# A minibinder's sheet against a putative acetyltransferase

The starting design is an 88-residue minibinder that lays a four-stranded sheet against a putative acetyltransferase from Alphaproteobacteria. All structures and binding effects here are computed, not measured.

Target sequence: MAETRIRPARPEEAAALTALAVRSKGHWPYDETMMAVFRRTIVITAEDIAAHCVLVHETAGVADGVAVLIAHGEEAELDHLWVDPPAIGLGVGKRLFQAVAEQAKRAGAVRIVLNSDPYAEAFYGKLGAVRIGDHPVAEIPDRILPRMAFSLGGG

Starting binder: RVLDLIEYLDSVEYKSGGGILRKQYKAKYKGEEFKVYAKAYKDEDKYEKYFVIKFDEDAEVTEELEEKAKKLGKELAEEALEKLKKAQ

Structure prediction before any mutation:
């Protein structure tokens, strides 16, 4: 049907990818108080794009997903994974996760760790991630995120 | 060499077998530290490269410093691109 692909992000896309991330967060039924915090704290910068593995998913040439992976030796942090709401349920998130997982593996990581939105925990669980702990959110009292890990194997 | 006055403080090269090569440098010129990120990759049939320079928020960014940093960035991006093509 529509052509899809994954490519590296360009620094000029920082603002558009940040907007995509905020739209994606707003897919969930968060109230305006929470969304105001997310708009202030969710940011993807040109420096992030240049410094890390940042991949963009496109459908028919239009960006509809983004992932940010930060490598730390044998461990990699999935800092961002966002799917534009009209594209949710079409496999975009899975394809992006698989692409950054391959990049993590090539960088020498043996696992990916992440702090999941509670609404997204099931998504990561279906990909094979397991909950390994909790992450309290400093900016939002009483908000605790599932800390999850995905094994990449021994090599 | 045009970059003789730039002091290299730290560098990292990260290469993925997915057709992406990136380099990160921490450098100093006339007392001002800055970071240069250079990346090269293949997108379908085309090779692309870019660089990003990050100065500290309180840095005095003169025209001279900016010119030197941009020249370094261009050279590092070209190096990344040539290295990526050689690895193909």
């Amino acid at each position: 049907m529509a052509e899809t692909r994954i490519r590296p992000a360009r620094p000029e896309e920082a603002a558009a990818l940040t907007a995509l991330a905020v739209r994606s967060k707003g897919h969930w039924p968060y109230d305006e108080t929470m969304m105001a915090v997310f708009r202030r704290t969710i940011v993807i910068t040109a420096e992030d794009i240049a410094a890390h593995c940042v991949l963009v998913h496109e459908t028919a040439g239009v960006a509809d997903g983004v992932a940010v992976l930060i490598a730390h030796g044998e461990e990699a942090e999935l800092d961002h994974l966002w799917v534009d709401p009209p594209a949710i349920g079409l496999g975009v998130g899975k394809r992006l996760f698989q692409a950054v997982a391959e990049q993590a593996k090539r960088a020498g990581a043996v696992r990916i760790v992440l702090n999941s939105d509670p609404y997204a925990e099931a998504f990561y669980g279906k990909l094979g991630a397991v909950r390994i702990g909790d992450h309290p959110v400093a900016e939002i009292p009483d908000r605790i995120l599932p800390r999850m890990a995905f094994s990449l194997g021994g090599g | 060499r045009v970059l003789d006055l730039i002091e290299y403080l730290d560098s990292v090269e990260y290469k993925s077998g997915g057709g992406i090569l990136r380099k990160q440098y921490k450098a100093k010129y006339k007392g001002e530290e800055f970071k240069v990120y250079a990346k090269a990759y293949k997108d379908e049939d085309k090779y692309e490269k870019y660089f990003v320079i990050k100065f500290d928020e309180d840095a005095e960014v003169t025209e001279e410093l900016e010119e030197k940093a941009k020249k370094l960035g261009k050279e590092l991006a070209e190096e990344a691109l040539e290295k990526l093509k050689k690895a193909q």

In the middle of the interface, binder Y37, K39, Y50 and V52 gather around target A50, while binder I20 and Y41 rest on target P8. On one side, the binder's acidic D43, E44 and E48 form salt bridges with a basic patch made by target R5 and R10. On the other, binder Y14 and S16 meet the helix carrying target Q103, R106 and A107.

Each variant is made from, and compared with, the best design so far, called the parent. Substitutions and unlabelled residues belong to the binder.

## The sheet over the target's prolines

What does S16Q/Y41M/E44M do to the starting design?

Computed binding goes down sharply, and the variant has no reliable pose. In the parent, S16 hydrogen-bonds to target Q103, Y41 lies on target P8 and bonds to target R10, and E44 pairs with target R5. Methionine has neither a hydroxyl nor a charge, so lost arginine contacts are a plausible cause. The parent stays.

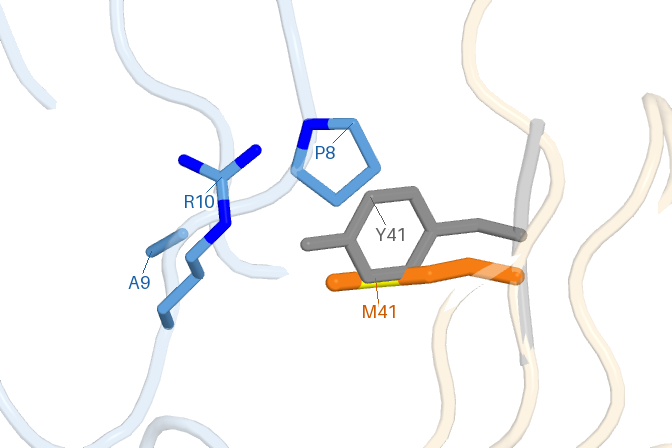
Y41M beside target P8, A9 and R10, with the old side chain in gray, the new one in orange and target residues in blue. Each close-up shows one of several predicted models, with close polar atoms joined by dashes; a bond that most other predictions lack is treated as absent in the text.

How does G17W/I20M/Y41L/D43Q compare?

It ranks worse and is dropped. W17 finds new packing on target C53, A71 and A107, and K54 gains a salt bridge to target E47. However, M20 leaves target P8, L41 cannot hydrogen-bond to target R10, and Q43 trades the salt bridges to target R5 and R10 for packing on target R7 and P8. Y37 also loses its bond to target E47. The added contacts apparently fail to repay these losses.

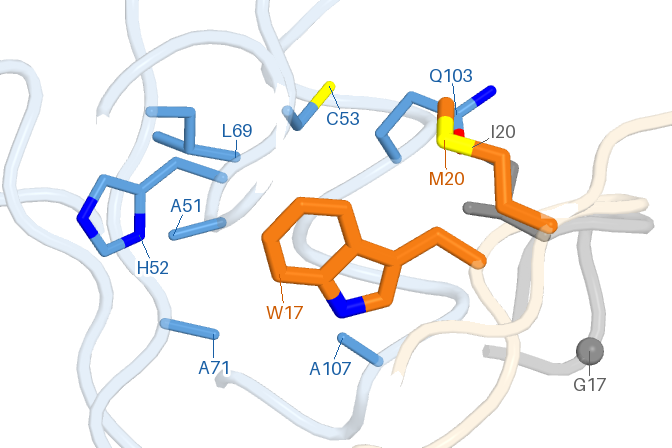
G17W and I20M near target C53, A71, Q103 and A107, with the old binder laid onto the new pose.

What follows from I6V/Y41V/Y50F?

The set is predicted to weaken binding and is not kept. Position 6 makes no lasting target contact. V41 and F50 preserve the tyrosines' packing but lose their hydrogen bonds, to target R10 and the backbone of target I49 respectively. The missing hydroxyls or the smaller side chain at 41 may outweigh a new salt bridge between K54 and target E47.

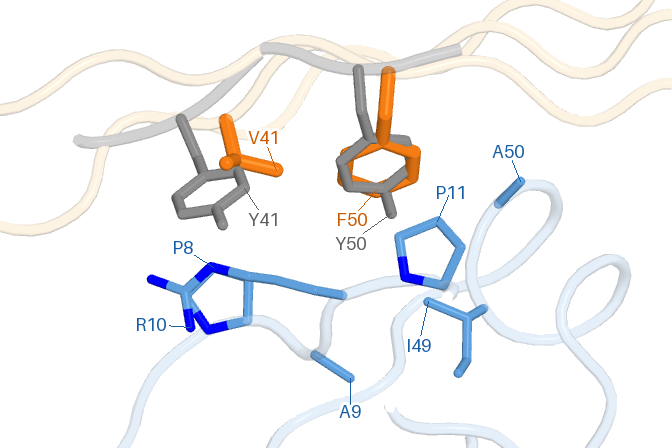
Y50F and Y41V with target P8, R10, P11, I49 and A50.

## The first strand and the target helix

Where does Y14W/K35R/Y37H/V52I rank?

It ranks far worse, with no dependable placement on the target, so the parent stands. There, Y14 bonds to the backbone of target Q103 and touches target A107, while Y37 bonds to target E47 and covers target A50 and A51. V52 sits against target P11 and A50, and K35 only grazes target E47. Reshaping both rings and enlarging the valine may spoil a close fit.

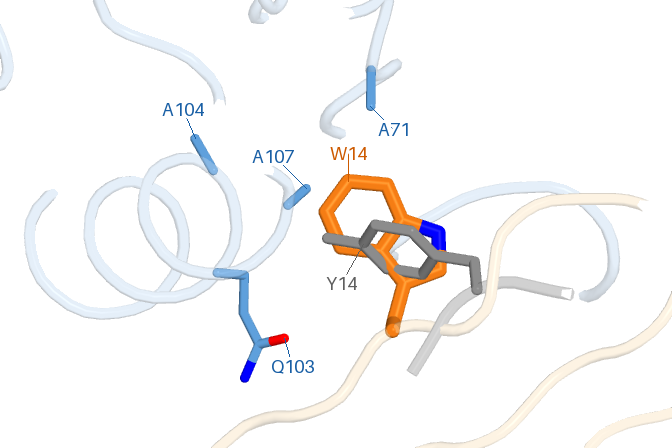
Y14W near target A71, Q103, A104 and A107, with the variant laid onto the parent's pose.

How does the calculation treat S16L/G18N/Y41F/K86E?

This variant is favored and becomes the parent. L16 replaces a hydrogen bond to target Q103 with packing on target L55 and Q103, and N18 reaches target P8. F41 loses the hydrogen bond to target R10 but lies against both target P8 and R10. The backbone of K15 gains a bond to target R106, while E86 stays off the interface. Broader packing is a plausible source of the gain, though no substitution can be credited alone.

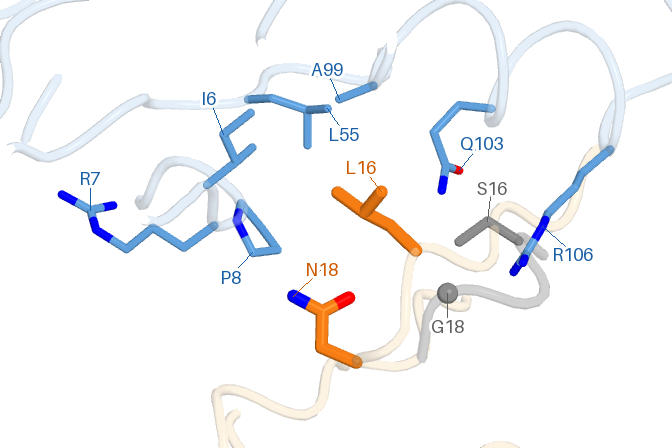
S16L and G18N among target P8, L55, Q103 and R106, with the old binder laid onto the new pose.

## The arginine patch and the central contacts

What is the effect of Y14L/D43N/E44S/Y50I?

The result is a large predicted loss, with no trustworthy pose, and the variant is discarded. N43 and S44 remove charges that pair with target R5 and R10. I50 lacks the ring that covers target P11 and A50 and the hydroxyl that bonds to the backbone of target I49. L14 removes the ring lying on target A107. Several anchors probably fail together.

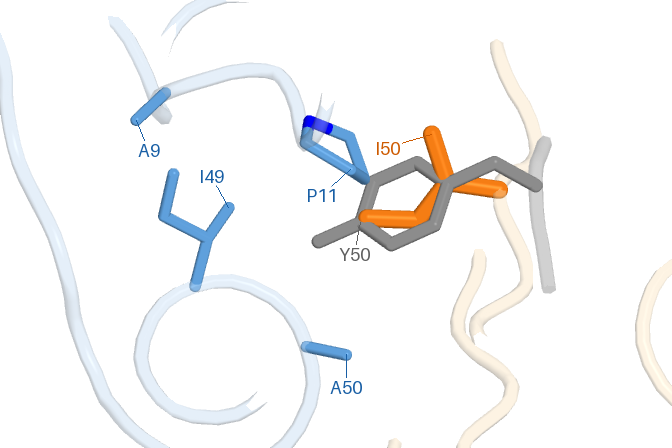
Y50I beside target A9, P11, I49 and A50.

How does K15I/L16S/K39Q/Q88E fare?

Computed binding goes down steeply, although a pose survives, and the parent stays. K39 hydrogen-bonds to the backbone of target I49 and H52, whereas Q39 only brushes this region. Position 15 loses its backbone bonds to target Q103 and R106, and S16 exchanges leucine's packing for a bond to target Q103. N18 also leaves target P8, and R22 loses its bond to target A51. Position 88 has no steady contact, so loosening at the centre and first strand is the likelier explanation.

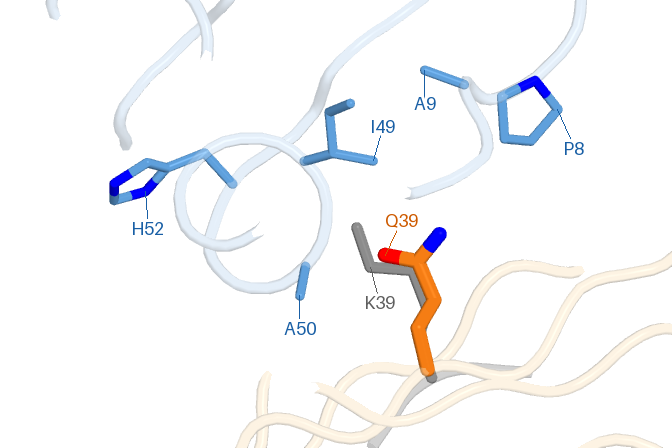
K39Q with target P8, A9, I49, A50 and H52.

What happens with N18L/D43E/E44D/K54H?

The calculation strongly disfavors it and finds no convincing pose, so nothing is carried forward. In the parent, N18 touches target P8, K54 lies along target E47, and D43 and E44 engage the target arginines. Swapping the acids preserves charge but alters reach, which may matter for salt bridges. The substitutions at 18 and 54 could equally be responsible.

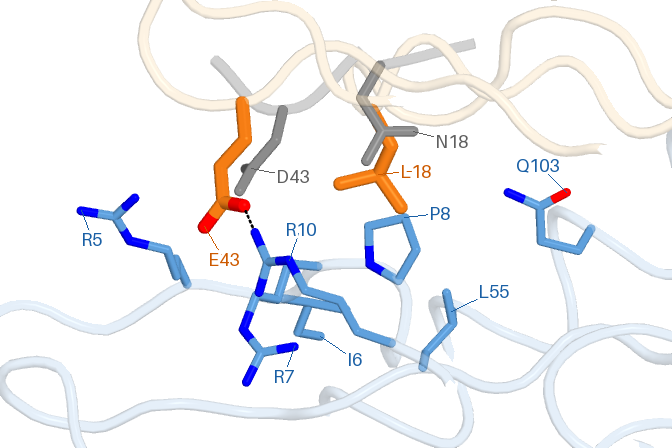
D43E and N18L near target R5, P8, R10 and L55.

## The hairpin and the middle of the sheet

What does L16S/I20H/Q24T/A27V change?

It is predicted to weaken binding greatly, leaves the pose uncertain, and is set aside. Serine gives up the bulk that L16 places on target L55 and Q103, and H20 brings a polar ring near target P8, where a hydrocarbon side chain may be more suitable. In the parent, Q24 only skims target A51, and A27 makes no lasting contact.

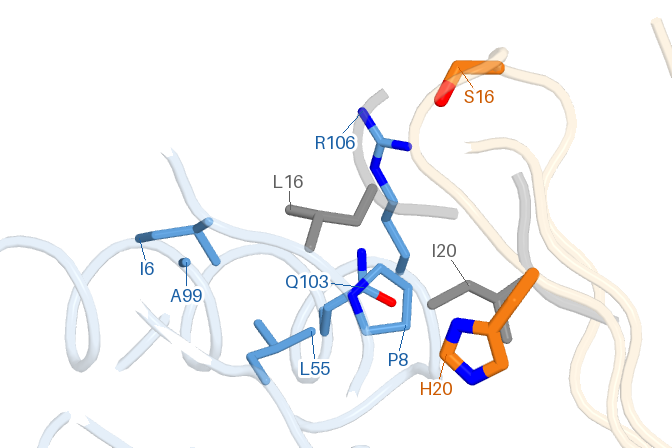
L16S and I20H near target P8, L55 and Q103, with the variant laid onto the parent's pose.

How does G19D/E33K/K39V compare with the parent?

Computed binding goes up, making this the new parent. D19 forms a salt bridge with target R106 where glycine had no steady contact, while position 33 remains off the interface. V39 gives up lysine's hydrogen bonds to the target backbone but keeps the packing on target A50, so those bonds appear dispensable here. L16 shifts from target Q103 to target R106, R22 settles against target H52, and N18 leaves target P8. Both the new charge pair and the compact nonpolar valine may help.

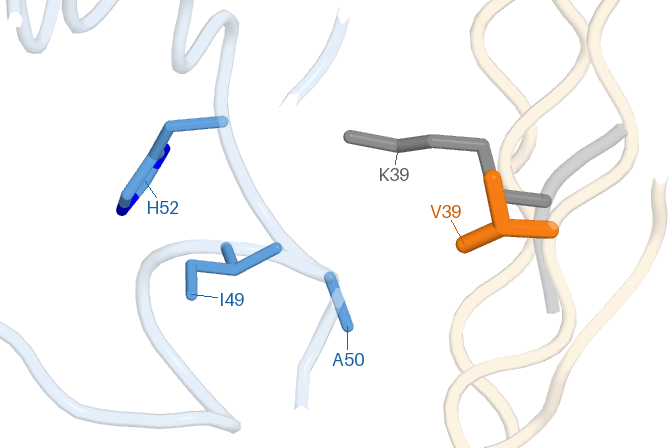
K39V beside target I49, A50 and H52.

What comes of L16S/I20L/Q24T/K68L?

It brings a predicted gain and takes over as parent. S16 replaces packing on target R106 and A107 with hydrogen bonds to target Q103 and R106. L20 reaches target P8, which I20 no longer steadily touches in the parent, and R22 gains a bond to the backbone of target A50. T24 and L68 have no lasting target contact. L16S and Q24T also appear in an earlier large loss, so the difference presumably lies in the accompanying substitutions or the changed parent.

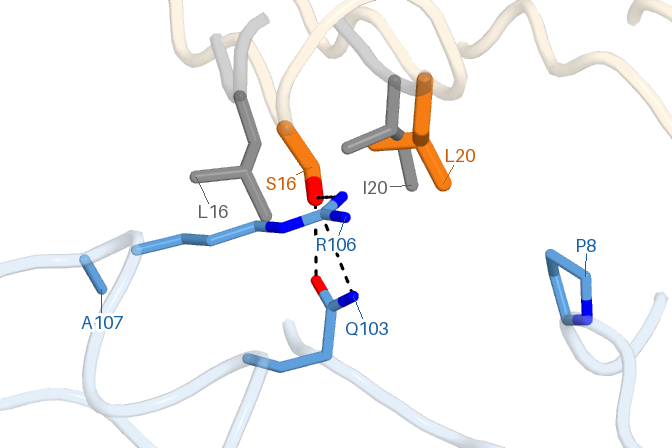
L16S and I20L with target P8, Q103, R106 and A107.

## The outer strands and the aromatic contacts

Where does E44Y/V52W/K54H land?

It ranks far worse, without a credible pose, and the parent is retained. V52 fits against target P11, A46 and A50, where tryptophan is probably too large. Y44 also removes the charge that pairs with target R5, and H54 replaces the flexible lysine lying along target E47.

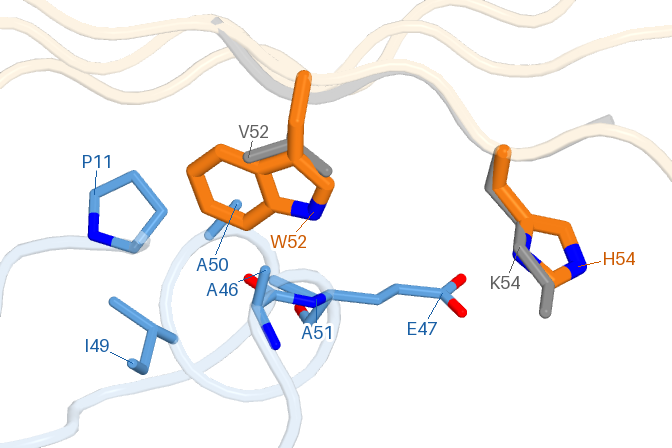
V52W and K54H near target P11, A46, E47 and A50, with the variant laid onto the parent's pose.

How does S16W/G17T/E48Q/K54Y affect computed binding?

It goes down sharply, no reliable complex emerges, and the variant is dropped. Tryptophan is unlikely to reproduce the bonds from S16 to target Q103 and R106. Threonine may strain the loop at G17, which only grazes target R106. Q48 cannot keep the salt bridge to target R10, and Y54 removes a positive charge beside target E47. Any of these could contribute.

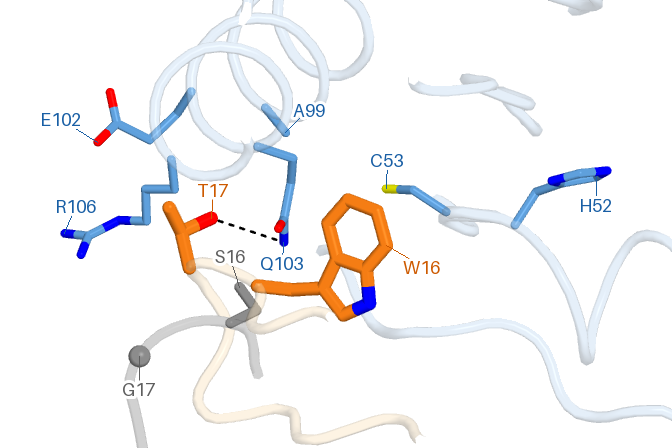
S16W and G17T among target H52, C53, Q103 and R106.

What is predicted for S16V/Y37K/F41M/D43Q?

A large loss is predicted, with the pose unresolved, so the parent stays. V16 lacks the hydroxyl that bonds to the target helix, and Q43 lacks the charge that pairs with target R5 and R10. K37 removes the ring covering target E47, A50 and A51, as M41 does the ring on target P8. The damage is probably spread across the sheet.

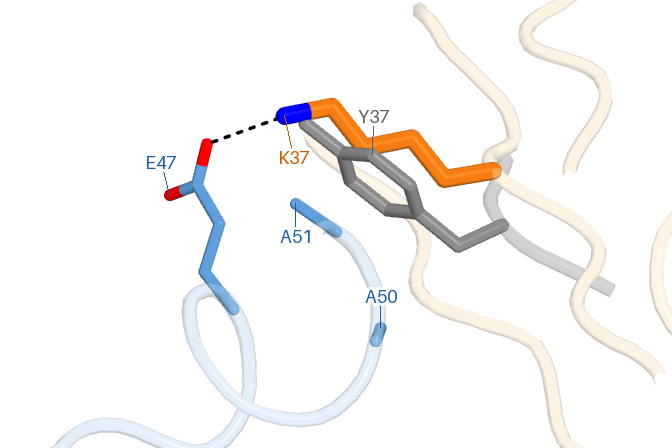
Y37K beside target E47, A50 and A51.

## The inner strands

How does Y8V/D10E/V39K/F41Y rank?

It ranks worse and is not kept. Positions 8 and 10 make no steady target contact. K39 recovers its bonds to the backbone of target I49 and H52, but R22 loses its hold on target A50 and H52 and bonds to target A51 instead. The two basic side chains may compete for this stretch of backbone. Y41 rests on target P8 as F41 does, without regaining the bond to target R10.

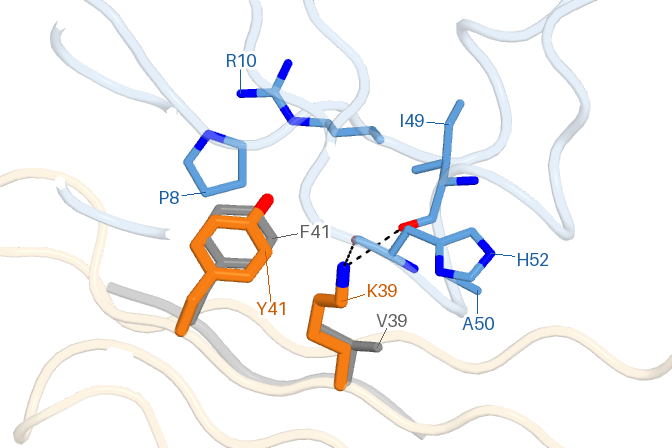
V39K and F41Y with target P8, R10, I49, A50 and H52.

What does the calculation make of S11P/D19G/F41Y/K74E?

The variant is disfavored, and the parent stands. G19 loses the salt bridge to target R106. Although N18 picks up that arginine, S16 loses its hydrogen bonds and Y14 leaves target A107. Y41 again only keeps the packing on target P8. Positions 11 and 74 have no lasting target contact, though proline may distort the first strand. A looser hold on the target helix is a likely cause.

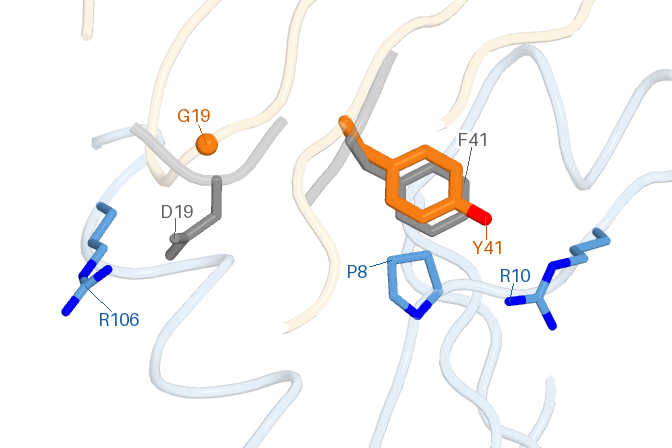
F41Y and D19G beside target P8, R10 and R106.

## What the target wants from a binder

The best design is the one produced by L16S/I20L/Q24T/K68L. It ranks far better than the start and has a confidently predicted interface. Overall it carries G18N/G19D/I20L/Q24T/E33K/K39V/Y41F/K68L/K86E, with position 16 back at serine.

Final binder: RVLDLIEYLDSVEYKSGNDLLRKTYKAKYKGEKFKVYAVAFKDEDKYEKYFVIKFDEDAEVTEELEELAKKLGKELAEEALEKLKEAQ

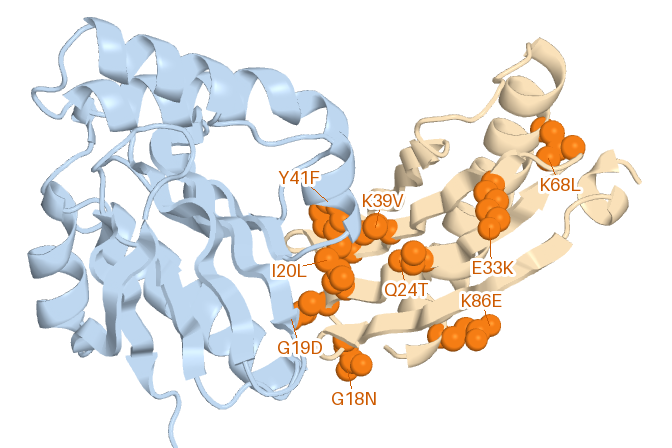
The final complex, with the target in pale blue, the binder in pale orange and side chains that differ from the start as orange spheres.

Because substitutions always come in groups, preferences at single positions are inferences. At the centre, the predictions favor compact nonpolar V39 and V52 against target A50. Beside them, Y37 and Y50 combine ring packing with hydrogen bonds, and R22 bonds to the target backbone. Hydrophobic L20 and F41 suit target P8.

Around the rim, the predictions favor complementary charge: D43, E44 and E48 facing target R5 and R10, D19 facing target R106, and K35 and K54 beside target E47. Along the target helix, Y14 covers target A107. Both leucine and serine at 16 appear in predicted gains, with serine kept alongside D19 and L20.

The calculations disfavor variants that neutralize or swap the acids at the arginine patch, replace Y14, Y37, Y50 or K54, enlarge V52, or remove the aromatic ring at 41. An extra hydrogen bond or packing contact is no assurance of a predicted gain when neighbouring contacts are lost with it.